# Side-chain chemistry of a nanobody against a YCII-related domain

The site on this YCII-related domain-containing protein posed a mixed chemical problem. Its helices and loops presented acidic and amide side chains, nonpolar leucines and bare glycine backbone. A binder for such a surface has to cover the nonpolar parts while supplying partners for any polar groups it takes out of water.

Target sequence: MFIVTITYTQPIEAIEARTVEHRAWLDQHVASGLIIAAGPMVPRTGGILVVRSGGTKEELETLLKDDPFQVHGLADYTVTEFKAGKLNAALAEFA

Starting nanobody (VHH): EVQLVESGGGLVQPGGSLRLSCTTSTSLLSLLTVGWYRQAPGKQRELVASITSKGKTNYADSMKGRFTISRDNARNTVFLEMNNLTTEDTAVYYCNAITGGRSRSWKEYWGQGTQVTVSS

Structure prediction before any mutation:
């Protein structure tokens, strides 16, 4: 499974200009089950994606290049892979 | 290796309708998602609509109500019905698919595109 950490590198006005497109991109991948959960950090300095198992870190990084926030150079992305050694049964389909 | 073949593009008058087809070389049920994207000259490629292996649909906000995505699992085909077309819909339309699930791969595949031109 993966954690994606999105860190804004541009002013909030530039982020907000692309938020609708970004959320449409997220909705697609949440609907497909690639993304388990996504949301802004608190405080809002970026966002977090929780990503299912079933591909490589490199494949995920390639898919993330289509995120409008990456397309427009608005944020840095860090991908952390982890093995879910303990997993709630409600998330079993994402392992 | 997944192959995607688009068809159904062409020239249409404003207010007209077209149906695009994307035929995949693998079962639609083995893909996480199949989507339609478009790119007008000098613009970035943008999502139009997508459909998941479970039949859940997503639409770009500007496409809601005019465009409908659907699938035929028996024919491994995804359709895009486009209604009330305007010159702003002129673009190359691309089929996209992402593998996933038990294949242990998130490979992204693109078709070659089909031209849609809306002109009087």
């Amino acid at each position: 499974m993966f954690i994606v950490t999105i860190t804004y590198t541009q002013p909030i006005e530039a982020i907000e200009a692309r938020t609708v497109e970004h959320r449409a991109w997220l909705d697609q991948h949440v609907a497909s089950g690639l993304i388990i959960a996504a949301g802004p950090m608190v405080p809002r300095t970026g966002g977090i994606l929780v990503v299912r198992s079933g591909g490589t870190k490199e494949e995920l990084e390639t898919l993330l290049k289509d995120d409008p926030f990456q397309v427009h150079g608005l944020a840095d992305y860090t991908v952390t892979e982890f093995k879910a050694g303990k997993l709630n049964a409600a998330l079993a389909e994402f392992a | 290796e997944v192959q995607l073949v688009e068809s159904g593009g062409g020239l249409v008058q404003p207010g007209g309708s077209l149906r695009l087809s994307c035929t995949t070389s693998t079962s639609l049920l083995s893909l996480l998602t199949v989507g339609w994207y478009r790119q007008a000259p000098g613009k970035q490629r943008e999502l139009v609509a997508s459909i998941t292996s479970k039949g859940k649909t997503n639409y770009a906000d500007s496409m809601k109500g005019r465009f409908t995505i659907s699938r035929d699992n028996a024919r491994n085909t995804v359709f895009l019905e486009m209604n009330n077309l305007t010159t702003e819909d002129t673009a190359v339309y691309y089929c996209n698919a992402i593998t996933g699930g038990r294949s242990r791969s998130w490979k992204e595949y693109w078709g070659q595109g089909t031209q849609v031109t809306v002109s009087s």

All structures and binding effects here were computed, and only experiments could confirm them. Residues are numbered sequentially along each chain, without an antibody scheme. Each design was made from, and compared with, the best one so far, called the parent.

## Arg104Lys/Trp106Leu/Lys107Val

The triple CDR3 change Arg104Lys/Trp106Leu/Lys107Val was predicted to diminish binding greatly. In the parent, binder Trp106 lay against target Phe2, Leu34, Leu60, Leu63 and the Val51 to Gly55 stretch, whereas binder Arg104 and Lys107 only grazed the surface. The new design had no reliable pose, and the loss could not be assigned to any single change.

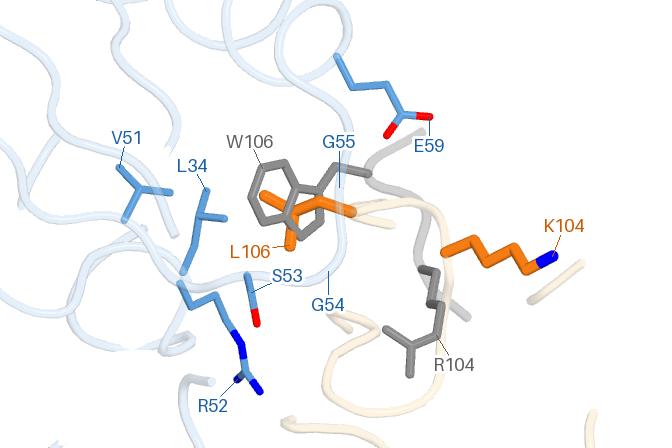
Binder Trp106Leu and Arg104Lys are shown near target Leu34, Val51 to Gly55 and Glu59, with old side chains gray, new ones orange and target residues blue. Only one of the repeated predictions is pictured each time, with dashes for its possible hydrogen bonds; the discussion ignores those that don't recur across predictions.

## Ile98Ser

With Ile98Ser in CDR3, predicted affinity fell sharply. The isoleucine had rested against target Leu63, and the serine design could not be placed with confidence. A short hydroxyl side chain was probably a poor cover for that leucine.

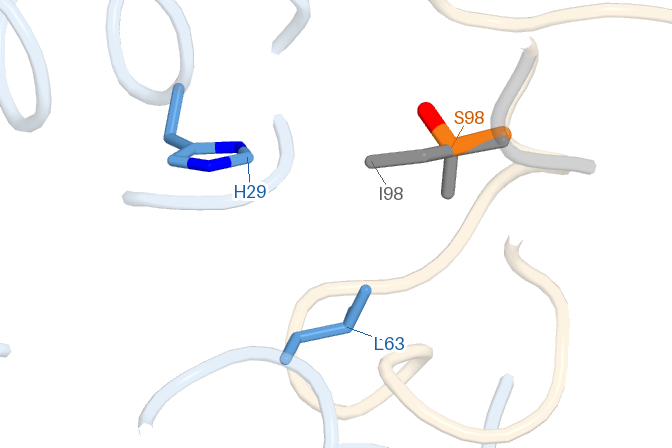
Ile98Ser is overlaid on the parent's pose near target His29 and Leu63.

## Trp106Leu

On its own, Trp106Leu was far inferior by the score. No dependable pose emerged. Leucine kept the hydrophobic character of this CDR3 position, but presumably could not reach from the target's glycine loop to its helical leucines as the broad indole ring had.

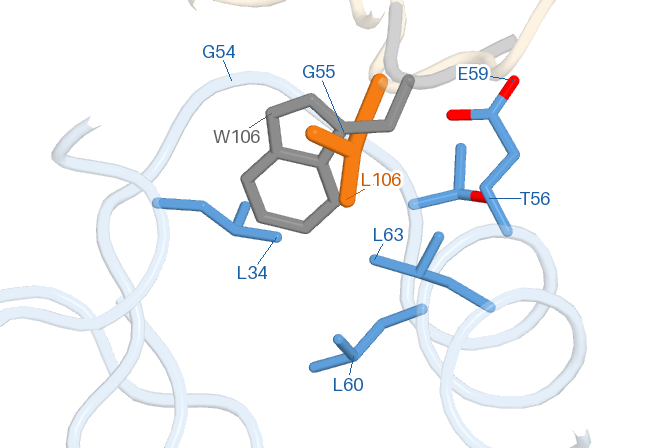
Trp106Leu appears among target Leu34, Gly54, Gly55, Glu59, Leu60 and Leu63.

## Trp106Asp

The calculation strongly disfavored Trp106Asp. The binding geometry became uncertain, but in the parent's arrangement aspartate would have put a negative charge among target leucines and beside target Glu59, a likely cost on top of losing the ring.

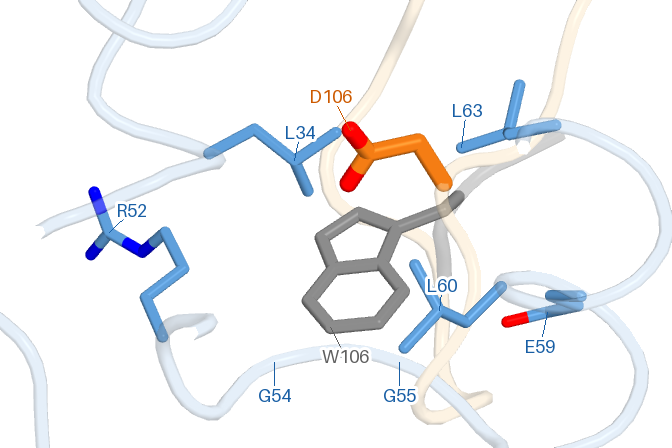
Trp106Asp is laid onto the parent's pose beside target Leu34, Glu59, Leu60 and Leu63.

## Ser105Ile

Ser105Ile, also in CDR3, was predicted to diminish binding severely. Serine had hydrogen-bonded to target Glu59 and paired its backbone with that of target Gly54. The isoleucine design lacked a trustworthy pose; a bulky nonpolar group may have fitted badly where the two backbones approached.

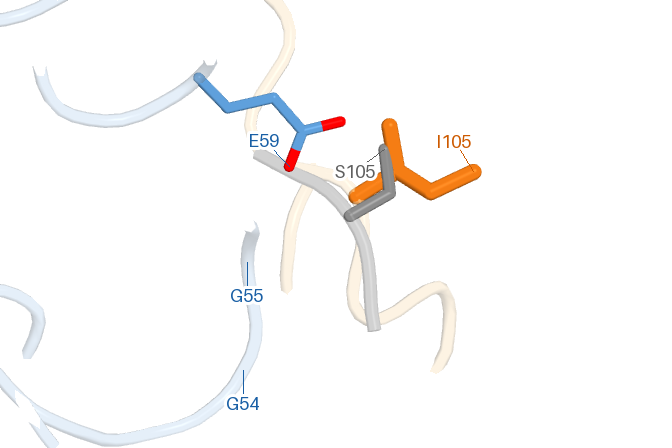
Ser105Ile is shown with target Gly54, Gly55 and Glu59.

## Trp106Gln

Predicted affinity fell steeply with Trp106Gln. The tryptophan's extensive packing gave way to an ill-defined complex. Glutamine can donate a hydrogen bond, as indole can, but it offers little flat nonpolar surface, which this position seemed to need.

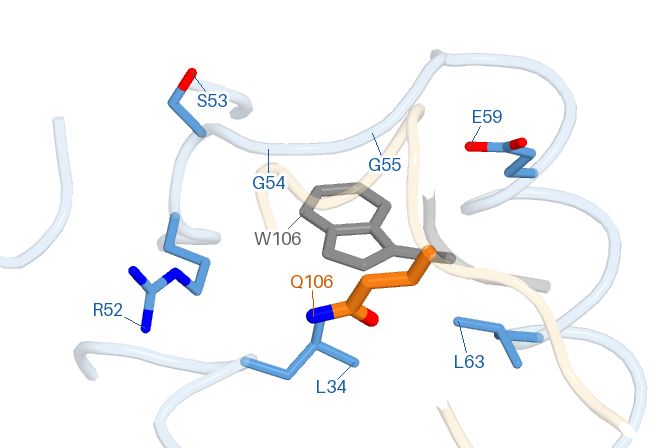
Trp106Gln is superimposed on the parent's pose near target Leu34, Arg52 to Gly55, Glu59 and Leu63.

## Lys54Met/Trp106Tyr/Glu108Asp

Lys54Met/Trp106Tyr/Glu108Asp was heavily disfavored by the calculation. It removed the CDR2 charge that had paired with target Glu93, shrank the CDR3 ring, and kept an acid at the position near target Asp66. With no reliable pose, the contribution of tyrosine could not be separated from the rest.

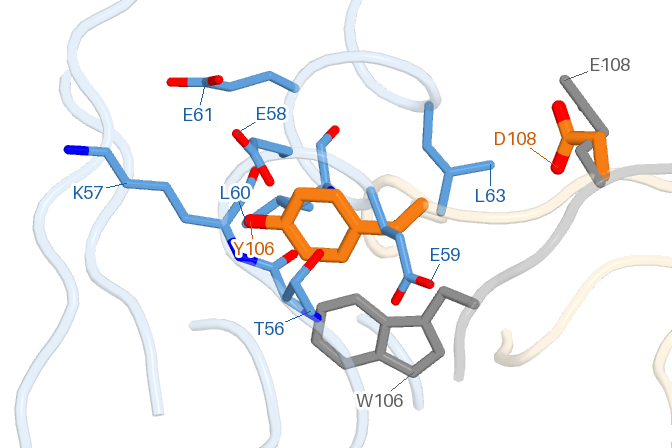
Trp106Tyr and Glu108Asp are overlaid on the parent's pose along target Thr56 to Glu61 and Leu63.

## Lys54Ile

The CDR2 change Lys54Ile was inferior by the score, so the starting design remained the parent. Lysine had formed a salt bridge with target Glu93, which isoleucine cannot make. That loss was a plausible cause, although the new pose was too uncertain to inspect.

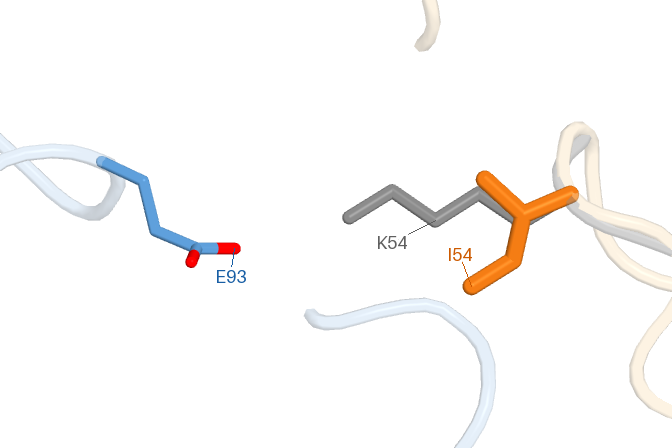
Lys54Ile is placed on the parent's pose opposite target Glu93.

## Lys56Val

Lys56Val in CDR2 was predicted to boost binding and was carried forward. Lysine had only brushed target Ala31, whereas valine packed against it, suggesting that a compact nonpolar group suited the alanine's methyl. Elsewhere, binder Gln44 met target Val71, and binder Asn58 gained contact with target Gln28 and a hydrogen bond to the backbone of target Ala24.

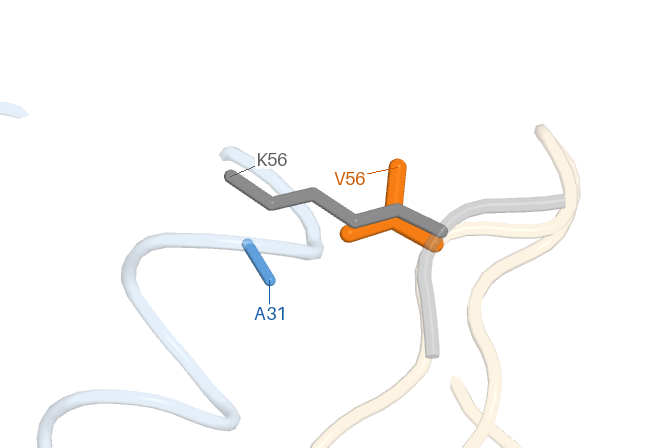
Lys56Val is shown beside target Ala31.

## Thr52Leu/Asn58Val/Lys107Arg

Against the new parent, Thr52Leu/Asn58Val/Lys107Arg was far inferior by the score. In CDR2, Thr52 had fitted against target Ala31 and Ser32, and Asn58 against target Ala24, Asp27 and Gln28. In CDR3, Lys107 had formed a salt bridge with target Glu59. No credible pose remained, and losing the asparagine's hydrogen-bonding amide was only one possible reason.

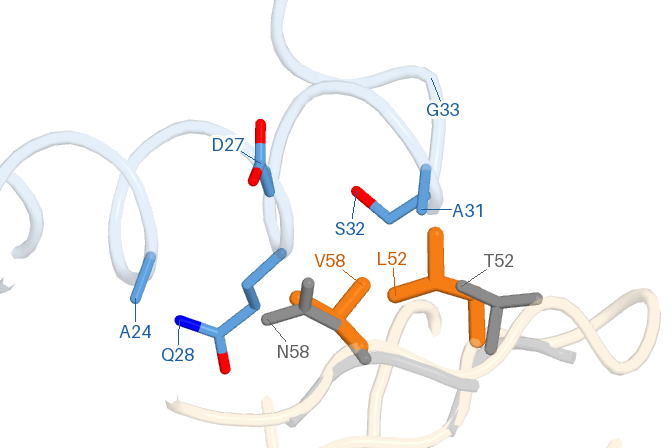
Thr52Leu and Asn58Val are laid onto the parent's pose near target Ala24, Asp27, Gln28, Ala31 and Ser32.

## Lys107Arg

Predicted affinity fell with Lys107Arg alone. Both side chains formed a salt bridge with target Glu59, so the contacts did not explain the difference.

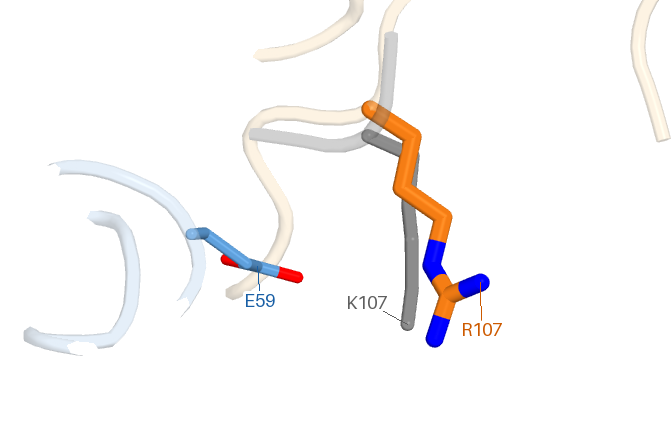
Lys107Arg is drawn with target Glu59.

## Glu108Gln

Glu108Gln in CDR3 left predicted affinity about unchanged, and the parent was kept. Glutamate had sat close to the like charge of target Asp66. Glutamine hydrogen-bonded to that aspartate and still leaned on target Leu63, yet this apparently better pairing brought no clear gain.

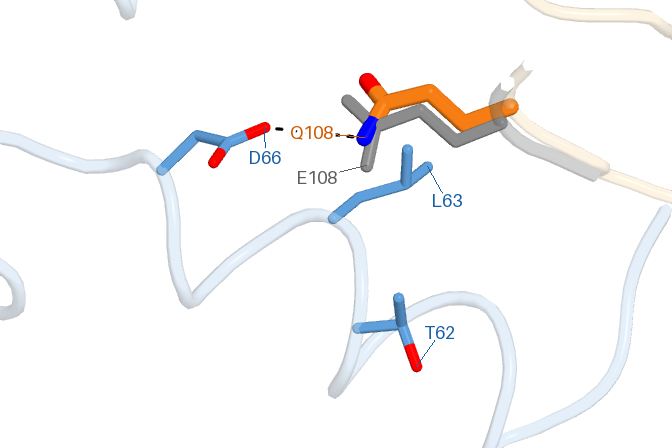
Glu108Gln appears beside target Thr62, Leu63 and Asp66.

## Thr52Leu

As a single change, Thr52Leu was strongly disfavored by the calculation. The pose shifted, and this CDR2 position exchanged target Ala31 and Ser32 for Gly33, Glu93 and Phe94. Some new contacts formed, but framework Tyr37 and Leu47 lost their hold on target Gln28, and framework Gln44 left target Val71. Leucine was probably too large for the threonine's space.

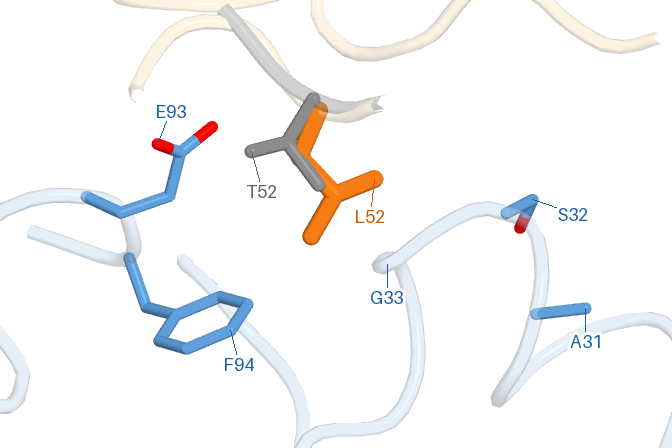
Thr52Leu is shown near target Ala31 to Gly33, Glu93 and Phe94, with the parent laid onto the new pose.

## Glu108Phe

Glu108Phe was predicted to diminish binding greatly. The ring packed against target Glu59 and Leu63, and CDR3 gained hydrogen bonds to target Arg52. However, binder Asn58 lost its bond to target Ala24 and its contact with Asp27, while binder Gln44 parted from target Val71. Accommodating the ring may have loosened other parts of the interface.

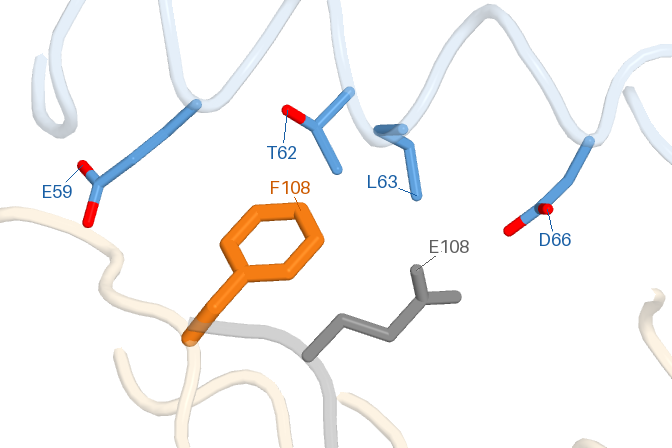
Glu108Phe is shown among target Glu59, Thr62, Leu63 and Asp66.

## Gly35Ala/Lys107Arg/Glu108Gln

Gly35Ala/Lys107Arg/Glu108Gln was superior by the score and became the parent. In CDR1, Ala35 lightly touched target Gln28, where glycine had made no stable contact. Binder Arg107 only skimmed target Glu59, without the salt bridge, and Gln108 grazed target Thr62 and Leu63. Framework Tyr37 gained a hydrogen bond to target Trp25 and contact with Asp66, and binder Thr33 met target Ser32. Several CDR3 contacts lapsed, including the bond from Ser105 to target Glu59.

Neither CDR3 change had helped alone, which pointed to the alanine or to the combination, but Gly35Ala was never tested separately.

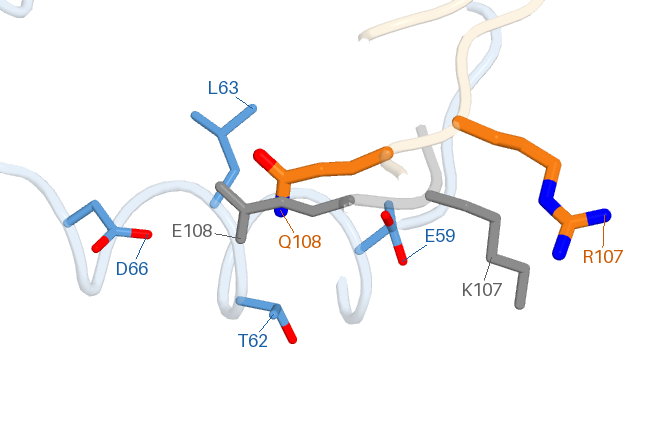
Glu108Gln and Lys107Arg are drawn with target Glu59, Thr62, Leu63 and Asp66.

## Thr33Ser/Val34Ile/Thr52Ile

Predicted affinity fell sharply with Thr33Ser/Val34Ile/Thr52Ile. In CDR1, serine kept only a faint contact with target Ser32, and position 34 made no lasting contact with either side chain. In CDR2, Ile52 still met target Ala31 and Ser32. Packing was gained at target Leu34 and Leu63, but binder Tyr37 lost its bond to target Trp25. Crowding at binder position 52 would agree with the leucine result, although this design did not isolate it.

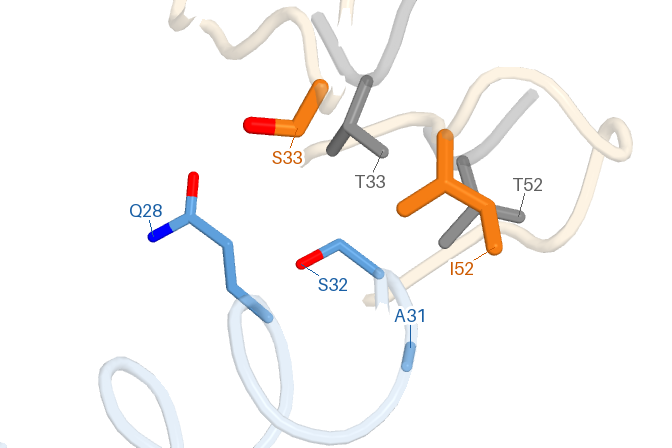
Thr52Ile and Thr33Ser appear near target Gln28, Ala31 and Ser32.

## Ser105Asn

Ser105Asn was favored by the calculation and carried forward. Like serine in the parent, asparagine made only glancing contact with target Gly54. The gains lay elsewhere: binder Trp106 hydrogen-bonded to the backbone of target Arg52, and binder Leu32 packed against target Leu34. Asparagine, which is common in turns, may have helped CDR3 seat its tryptophan.

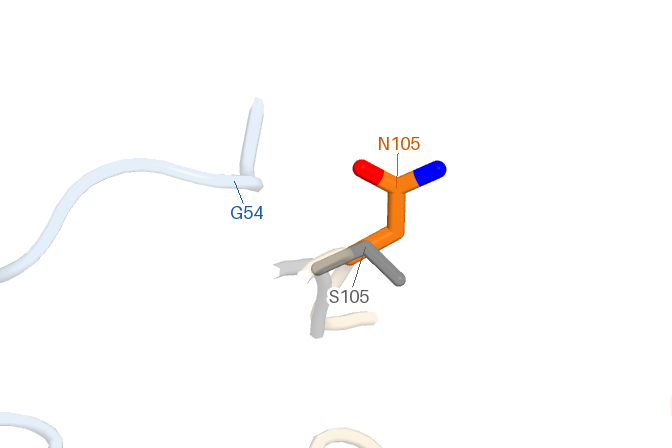
Ser105Asn is shown next to target Gly54.

## Leu32Tyr/Tyr59Ile/Asn105Tyr

Leu32Tyr/Tyr59Ile/Asn105Tyr was far inferior by the score. In CDR1, Tyr32 lost the leucine's contact with target Leu34, and in CDR2, Ile59 gave up a faint contact with target Ala24. Binder Tyr105 did pack against target Gly54, but CDR2 lost packing at target Asp27, Ala31 and Ser32. The new rings may have displaced the binder, though no one change could be blamed.

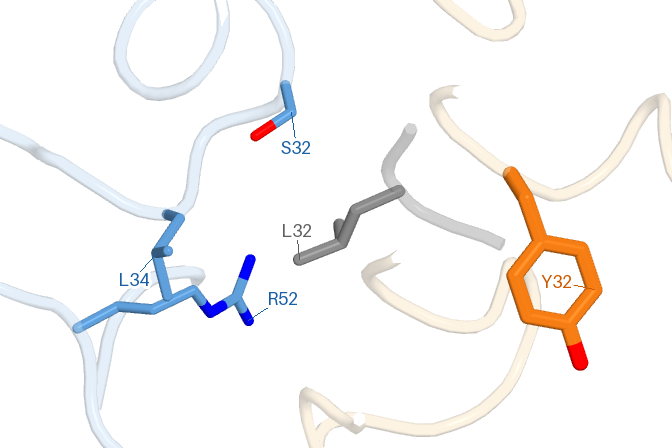
Leu32Tyr is drawn with target Ser32, Leu34 and Arg52.

## The resulting nanobody

The best design was Gly35Ala/Lys56Val/Ser105Asn/Lys107Arg/Glu108Gln. It was far superior to the starting design by the score, and its interface was predicted with confidence.

Final sequence: EVQLVESGGGLVQPGGSLRLSCTTSTSLLSLLTVAWYRQAPGKQRELVASITSKGVTNYADSMKGRFTISRDNARNTVFLEMNNLTTEDTAVYYCNAITGGRSRNWRQYWGQGTQVTVSS

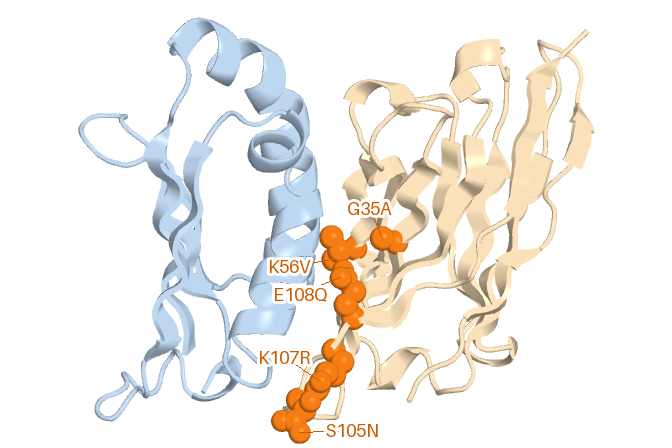
The whole final complex is shown with the target pale blue, the binder pale orange and side chains that differ from the start as orange spheres.

## What this target wants from a binder

The predictions favored tryptophan at binder position 106, spanning target Leu34, Leu60 and the Arg52 to Gly55 loop; every replacement tried fared far worse. Around it, they favored aliphatic cover for target leucines, with binder Ile98 on target Leu63 and, less certainly, binder Leu32 on target Leu34. Binder position 105 suited a small polar side chain, preferably asparagine.

In CDR2, the calculation preferred compact Thr52 and Val56 against target Ala31, with Asn58 bonding to the backbone of target Ala24. Binder Lys54 was preferred to isoleucine, although its salt bridge was not among the final contacts. The framework also carried part of the modelled interface, though it was never varied: Tyr37 bonded to target Trp25 and Gln28, Gln44 to the backbone of target Val71, and Arg45 paired with target Asp66.

The predictions argued against bulky hydrophobic side chains at binder positions 52, 105 and 108. Even where such groups made new local contacts, the designs lost others across the interface, and predicted affinity fell.